# Mutating a nanobody against a CARD domain-containing protein

The target was a CARD domain-containing protein from Cyprinoidei.

Target sequence: MQSTNSEYGTPYLTNLKHLLFQSETEFVNTHRDKLIERVSSVMAIADSLKSKDMINGEMYSKVHAAEPREEKMRLLLDALDSGGAAVKAEFCRLLKEKERYLVNELGPHL

Starting nanobody, numbered sequentially rather than by an antibody scheme: QVQLQESGGGLVQAGGSLRLSCAASERISGTISNGWYRQAPGKEREFVATIYIDGDTYYADSVKGRFTISRDNAKNTVYLQMNSLKPEDTAVYYCAALVRRGNSYKIDWGQGTQVTVSS

Co-folded model of the target and the binder:
């Protein structure tokens, strides 16, 4: 077992950006399958992201048109991947608001 | 390209108020939210408040009811009104702009302003 932790470095502002939103990104990536299966408020979340200009109109329209709910959630997750860590962070905030019991079950530290 | 400059920090007694300002050097096209973050010595940086382009606001639980974020688009300035300050609010406060660029985002940070709340 070999560690690479012998280096020391000061985080840069760009590295600070990476550390910001890290737990939200990990949550979304770790729980993708459960989110697809269990999130019920998909369009409420998508609507909020659209109003904040965090999902583009084309992807929003695909989510809106898709069936069933699980496919809507798959498409929304694809849009989050395209949007990156900041959009995933807002998704997690909305999830805590609209799906509290699911969030408590999957990631109490979120 | 865009530079954010915080001001309004300083030393204040517990129970007092401060108003932080974050001025942008020019209009920031594509801003989707503005936020305030803070970092106390020996602690991780933490979220304080955000204001979105649709006017929605969101606050950390520790500051709800005491802090108010607002924006003056004509002046390219975001404010944080901090009331009922506590020693626990002592930190360097950073403003941030989340800016959309095509299908990606960047975060523009200010340099930070020190807020010290004495008991």
């Amino acid at each position: 077992m070999q560690s690479t932790n012998s280096e020391y470095g000061t985080p840069y502002l760009t590295n600070l950006k990476h550390l910001l939103f890290q737990s939200e990104t990990e949550f979304v990536n770790t729980h993708r399958d459960k989110l697809i299966e269990r999130v019920s408020s998909v369009m409420a979340i998508a609507d909020s992201l659209k109003s904040k200009d965090m999902i583009n109109g084309e992807m929003y329209s695909k989510v809106h048109a898709a069936e069933p709910r699980e496919e809507k959630m798959r498409l929304l997750l694809d849009a989050l991947d395209s949007g990156g860590a900041a959009v995933k962070a807002e998704f997690c905030r909305l999830l805590k608001e609209k799906e509290r019991y699911l969030v408590n079950e999957l990631g109490p530290h979120l | 390209q865009v530079q954010l400059q915080e001001s309004g920090g300083g030393l204040v007694q517990a129970g007092g108020s401060l108003r932080l300002s974050c001025a942008a050097s020019e209009r920031i096209s594509g801003t989707i939210s503005n936020g305030w973050y803070r970092q106390a010595p020996g602690k991780e940086r933490e979220f304080v408040a955000t204001i979105y382009i649709d006017g929605d606001t969101y606050y950390a639980d520790s500051v709800k009811g005491r802090f108010t974020i607002s924006r003056d688009n004509a002046k390219n300035t975001v404010y944080l009104q901090m009331n009922s300050l506590k020693p626990e609010d002592t930190a360097v406060y950073y403003c941030a702009a989340l800016v959309r660029r095509g299908n990606s985002y960047k975060i523009d940070w200010g340099q930070g302003t020190q807020v010290t709340v004495s008991s």

All the structures and binding changes here came from computational predictions of the interface, and none was measured.

## Charged and aromatic positions in CDR2 and CDR3

According to the prediction, the D56->M mutant bound the target worse than the starting design. In the binder's CDR2, D56 had rested against target K52 and formed salt bridges with both K52 and R93. Methionine has no charge to offer these basic residues, which probably explains the loss, although the mutant had no reliable pose to check this against.

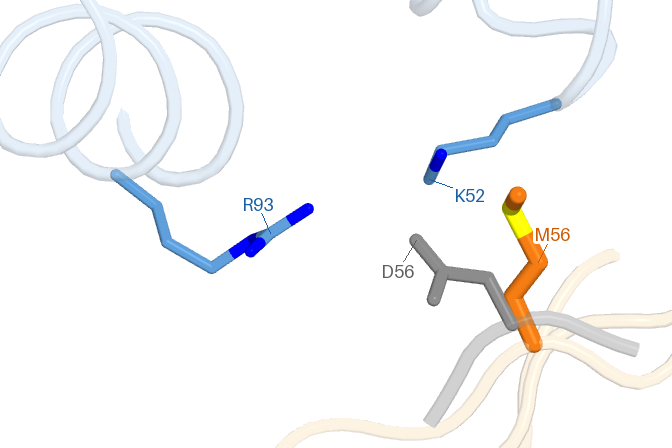
D56->M overlaid on the earlier pose, with the old side chain in gray, the new one in orange, and target K52 and R93 in blue. Only one of the repeated predictions is pictured each time, with dashes for its possible hydrogen bonds; the text counts only contacts that most of the models share.

The R100->D mutant's predicted grip was looser than that of the start. R100, in CDR3, had made a salt bridge with target D53 and a hydrogen bond to its backbone. The new complex was uncertain, but reversing the charge would be expected to turn that attraction into repulsion.

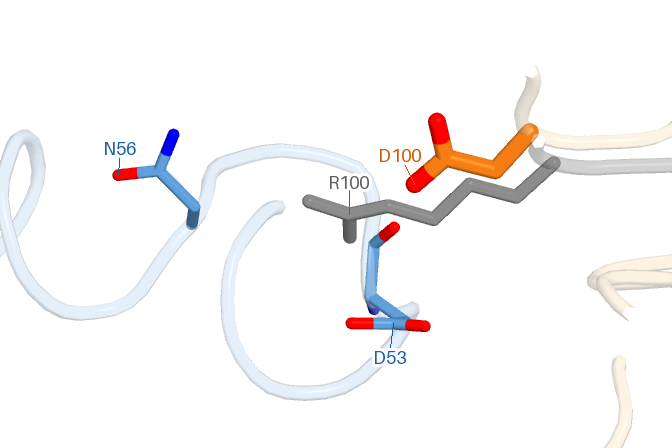
R100->D overlaid on the earlier pose, near target D53 and N56.

Y58->D + I107->Q yielded a binder predicted to grip less firmly than the start. Binder Y58 had lain against target R93, and binder I107 against target F21. Both mutations traded a good packing surface for a more polar group, but with no dependable structure and neither tested alone, the blame could not be divided.

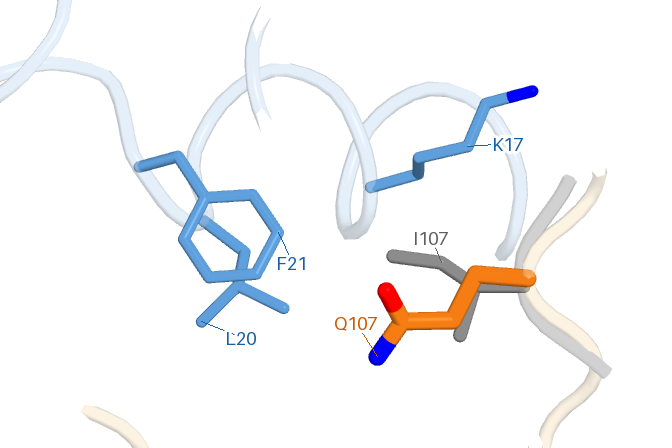
I107->Q superimposed on the earlier pose, with target K17, L20 and F21.

Computed affinity after L98->F stood below that of the start. L98, in CDR3, had sat against A86 on a target helix. The mutant could not be placed with confidence, so it is only an inference that a rigid ring fitted this spot less well than leucine.

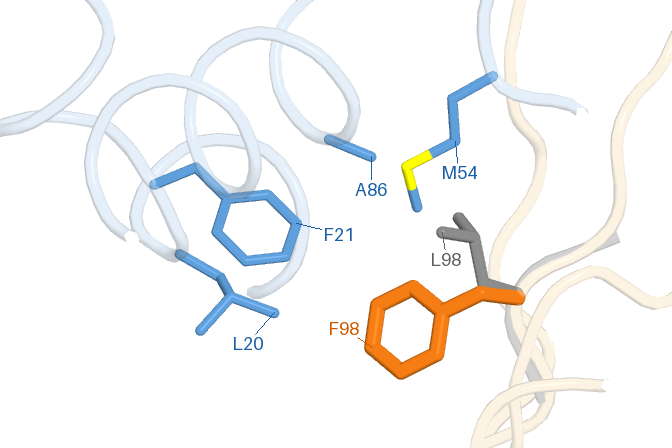
L98->F laid onto the earlier pose, among target L20, F21, M54 and A86.

Judged against the start, the Y52->F + R100->L mutant's modelled hold was looser. Binder Y52 had hydrogen-bonded to target E90 and R93 through the hydroxyl that phenylalanine lacks, and leucine could not replace the salt bridge from binder R100 to target D53. No clear pose emerged, and either loss could have mattered.

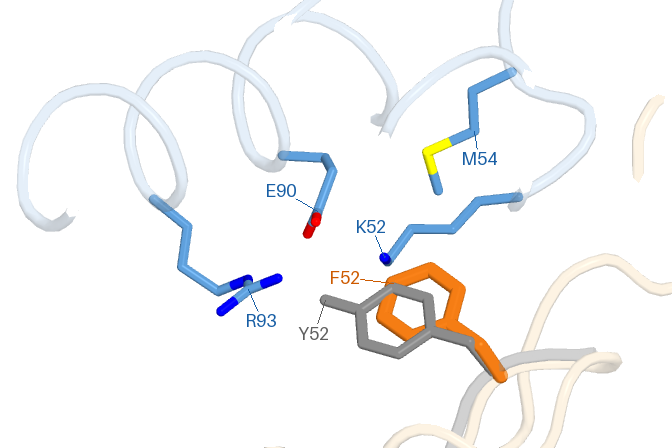
Y52->F overlaid on the earlier pose, with target K52, M54, E90 and R93.

## Around target K52, D53 and M54

According to the prediction, the I32->V mutant bound far better than the start, and it became the best design so far. In CDR1, I32 had touched target M54, whereas valine lay against both D53 and M54 in that loop. Binder R100 meanwhile stopped packing against target D53. Valine keeps isoleucine's branched, nonpolar character with one carbon fewer, which may have let the target loop settle closer.

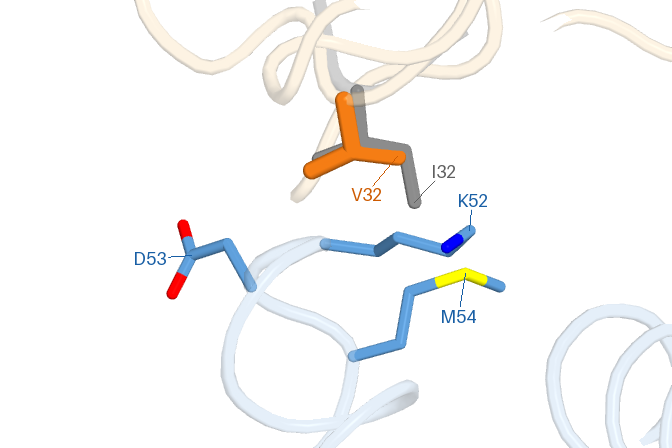
I32->V beside target K52, D53 and M54.

The Y52->F + D56->N mutant's computed grip was much looser than that of the best design so far. Binder Y52 had supplied hydrogen bonds to target E90 and R93, and binder D56 salt bridges to target K52 and R93. The replacements roughly preserved shape while removing the hydroxyl and the charge. The pose was unresolved, but the result suggested that shape alone was not enough here.

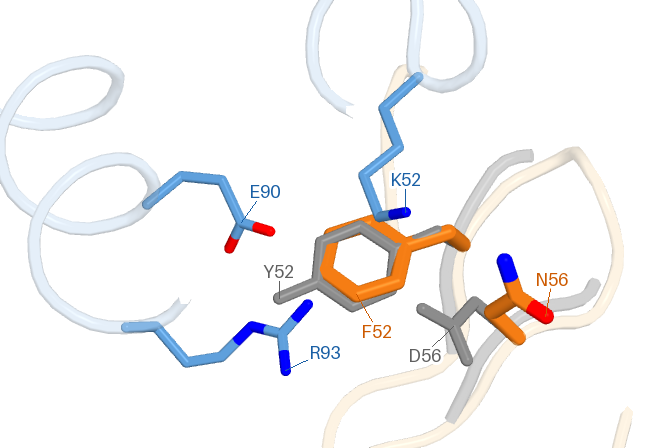
Y52->F + D56->N superimposed on the earlier pose, with target K52, E90 and R93.

N103->Q + Y105->F yielded a binder predicted to grip more firmly than the best design so far, and both mutations were carried forward with V32. In CDR3, F105 kept the tyrosine's contacts with target M54, G83 and V87. It gave up a hydrogen bond to the backbone of target D53, while binder R100 gained one there. Binder position 103 only grazed target S82 and G83 before and after. A plain ring may suit this largely nonpolar patch, but neither mutation was tested alone.

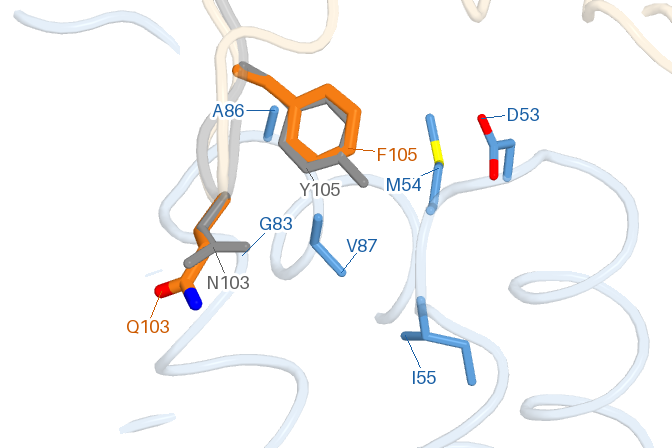
N103->Q + Y105->F with target D53, M54, I55, G83, A86 and V87.

## The nonpolar surface at target F21, A86 and V87

Predicted affinity after L98->F + F105->L stood far below that of the best design so far. Binder F98 kept the contact with target A86 and added F21. Binder L105 left target M54, lay against A86 and V87, and made a backbone-to-backbone hydrogen bond with G83. The pose also shifted, and CDR2 lost packing against target S51, K52 and R93. The new contacts in CDR3 may have come at the expense of the fit elsewhere.

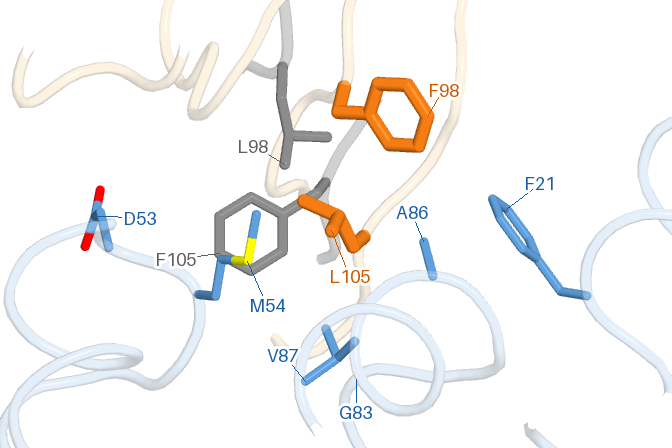
L98->F + F105->L with target F21, D53, M54, G83, A86 and V87.

Judged against the best design so far, the V32->Y + L98->W mutant's predicted hold was much looser. Binder V32 had fitted against target D53 and M54, and binder L98 against target A86. Large aromatics could have crowded either site, though there was no trustworthy structure to confirm it.

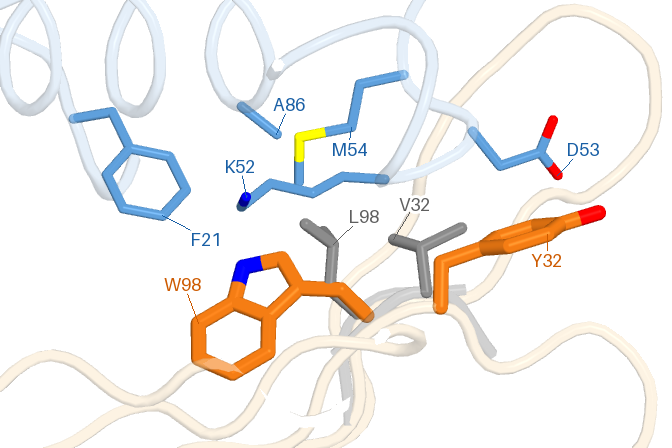
V32->Y + L98->W laid onto the earlier pose, with target F21, K52, D53, M54 and A86.

According to the prediction, the I107->V mutant bound about as well as the best design so far, and it was not kept. Binder I107 had leaned on target F21, while the shorter valine only brushed target L20 in a shifted pose. That particular contact with F21 therefore seemed dispensable.

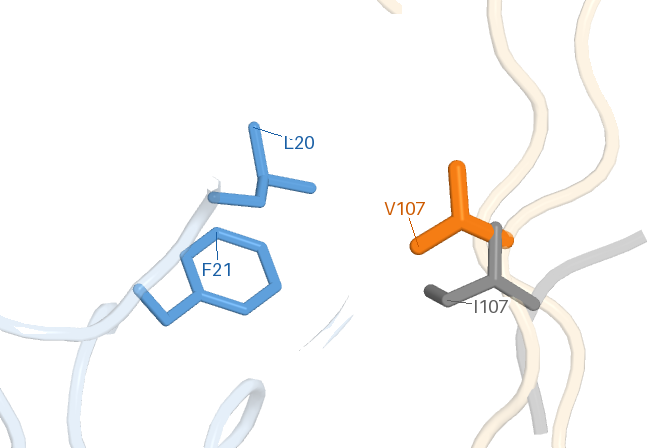
I107->V near target L20 and F21.

## Target E90 and R93, and the nearby loop

The Y52->F + D56->E mutant's modelled grip was looser than that of the best design so far. Binder F52 still touched target K52 and E90, but lost the hydrogen bonds to E90 and R93 and the packing against R93. Binder D56 had paired only with target K52 in the preceding model. The longer E56 bridged to both K52 and R93, but also came near the like charges of target E90 and E97. Binder D54 stopped packing against target K52 as well, so the added salt bridge apparently did not cover the costs.

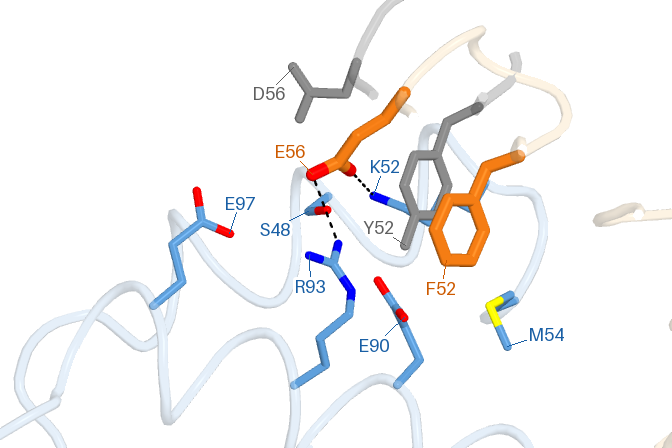
Y52->F + D56->E with target S48, K52, M54, E90, R93 and E97.

V32->Y + Q103->Y yielded a binder expected to grip far less firmly than the best design so far. Binder Q103 had merely skimmed target S82 and G83, whereas V32 had sat directly against target D53 and M54. That made bulk at position 32 the likelier culprit, but the pose was uncertain and the mutation was never isolated.

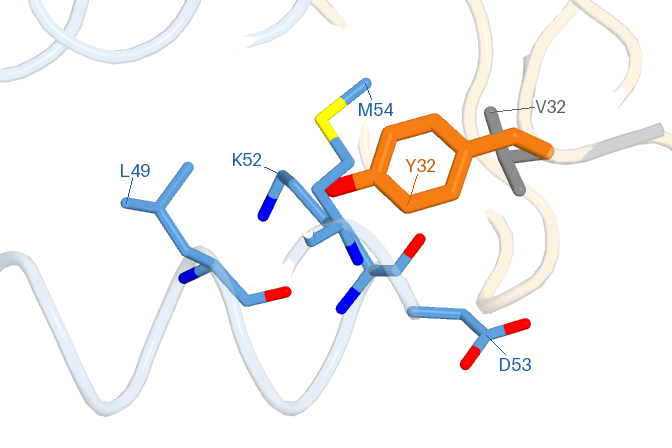
V32->Y overlaid on the earlier pose, with target L49, K52, D53 and M54.

Computed affinity after Y52->F alone stood far below that of the best design so far. The ring stayed against target K52 and E90, but the hydrogen bonds to E90 and R93 vanished, along with the packing against R93. The binder shifted, and its D54 no longer packed against target K52. Since only a hydroxyl had been removed, this was the clearest evidence that its hydrogen bonds helped anchor CDR2.

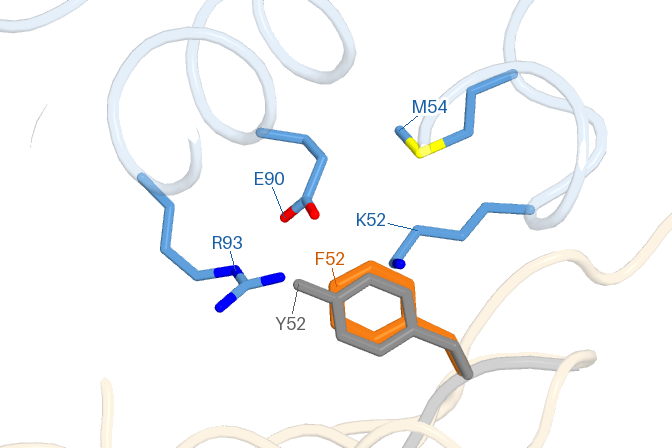
Y52->F beside target K52, M54, E90 and R93.

Judged against the best design so far, the Y52->F + Q103->D mutant's predicted hold was much looser. It again lacked the hydroxyl that had bonded to target E90 and R93, and it put an acid where glutamine had lightly touched target S82 and G83. No reliable pose was found. Y52->F alone had been costly enough that little could be concluded about the aspartate.

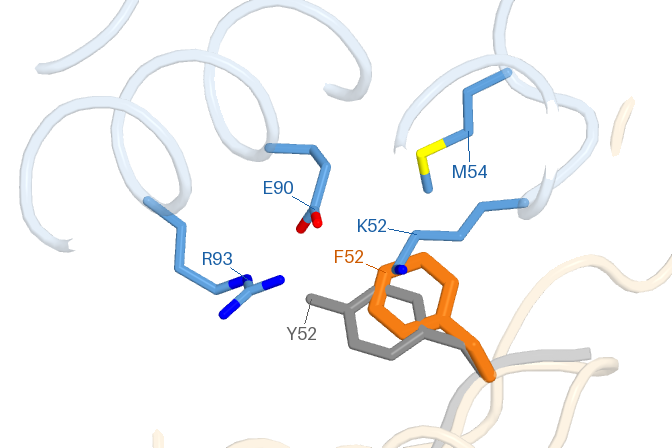
Y52->F superimposed on the earlier pose, among target K52, M54, E90 and R93.

## Across the CDR loops

According to the prediction, the Q103->T + F105->W mutant bound far worse than the best design so far. Binder T103 remained at the fringe of target S82 and G83. Binder W105 lay against target A86 and V87 and hydrogen-bonded to the G83 backbone, but lost phenylalanine's contact with target M54. Leucine at 105 had also lost M54, hinting that this contact mattered, though each mutant carried a second mutation.

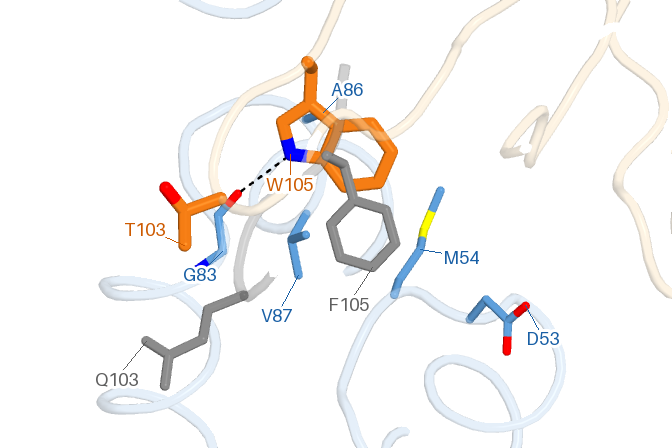
Q103->T + F105->W with target D53, M54, G83, A86 and V87.

The V32->E + I53->Q mutant's computed grip was much looser than that of the best design so far. Binder V32 had contacted target D53 and M54, and binder I53 had rested on target K52. The new arrangement was unclear, but glutamate could have been repelled by target D53, and glutamine may have packed less well along the lysine's hydrocarbon stem.

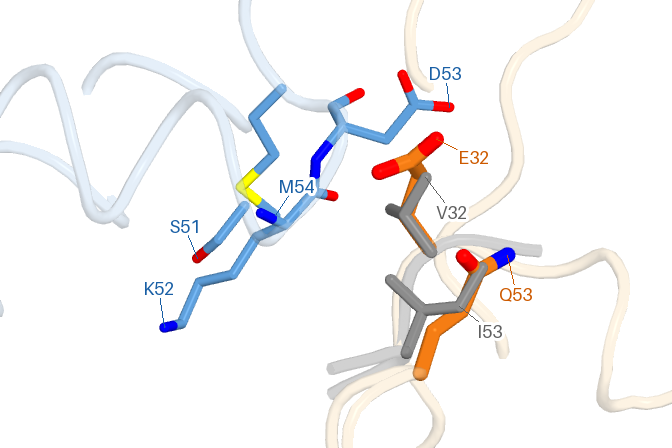
V32->E + I53->Q laid onto the earlier pose, with target S51, K52, D53 and M54.

N34->M + K106->V yielded a binder predicted to grip more firmly than the best design so far, and both mutations were kept. Neither position 34 in CDR1 nor 106 in CDR3 touched the target consistently, before or after, and binder F105 lost its packing against target G83. The contacts did not explain the gain. An indirect effect on loop shape is possible, but only a guess.

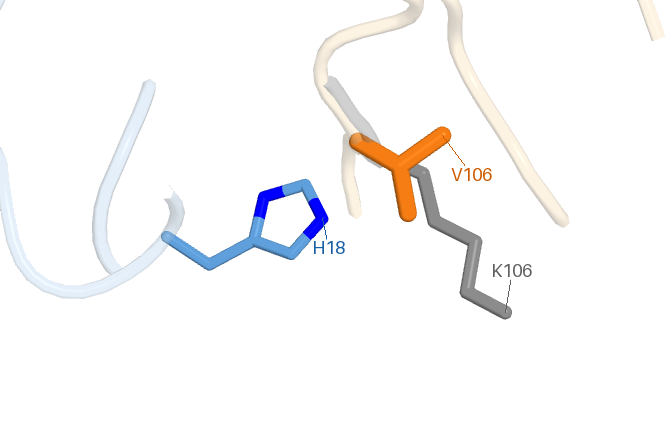
K106->V shown with target H18.

Predicted affinity after D54->H stood far below that of the best design so far. Binder D54 had nestled against target S51 and K52, with a hydrogen bond to the serine and a salt bridge to the lysine. The mutant gave no convincing pose, but histidine is larger and mostly neutral, so it probably could not reproduce that pairing.

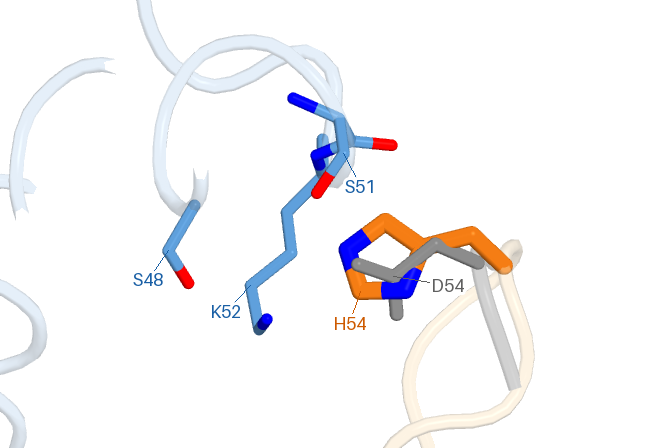
D54->H overlaid on the earlier pose, near target S48, S51 and K52.

## The whole interface

The best design overall carried I32->V + N34->M + N103->Q + Y105->F + K106->V. It was predicted to bind far better than the start, and its interface was modelled with confidence.

Final sequence: QVQLQESGGGLVQAGGSLRLSCAASERISGTVSMGWYRQAPGKEREFVATIYIDGDTYYADSVKGRFTISRDNAKNTVYLQMNSLKPEDTAVYYCAALVRRGQSFVIDWGQGTQVTVSS

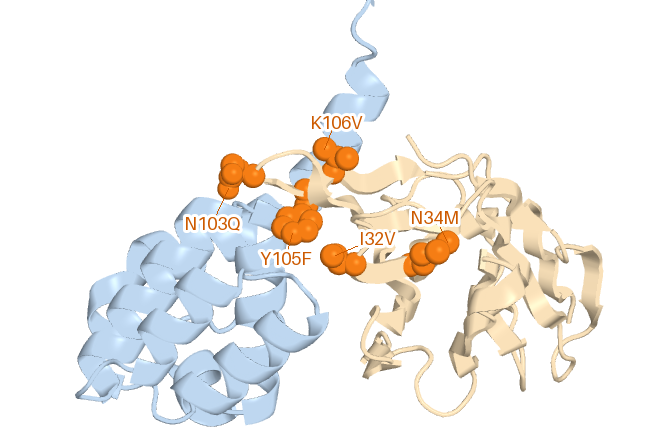
The final complex, with the target in pale blue, the binder in pale orange, and side chains that differ from the start as orange spheres.

Against this target, the predictions favor a CDR2 that complements the charged patch. That means tyrosine at binder position 52 to hydrogen-bond with target E90 and R93, aspartate at 54 for target S51 and K52, and aspartate at 56 for target K52 and R93. Binder I53 and Y58 add packing against those basic side chains, while in CDR3 an arginine at 100 pairs with target D53.

On the nonpolar surface, they favor side chains of closely matched size: valine at binder position 32 against target D53 and M54, leucine at 98 against target A86, and phenylalanine at 105 across target M54, A86 and V87. Binder position 107 accepts isoleucine or valine, and the framework's Y37 and W109, which were never varied, cover target L20. Binder Q103 and F105 were favored only as a pair, as were M34 and V106.

The predictions argue against removing the hydroxyl at binder position 52, giving up the acids at 54 or 56, reversing the charge at 100, or putting an aromatic at 98. On the weaker evidence of paired mutations, they also disfavor a bulky or acidic residue at 32, and leucine or tryptophan at 105.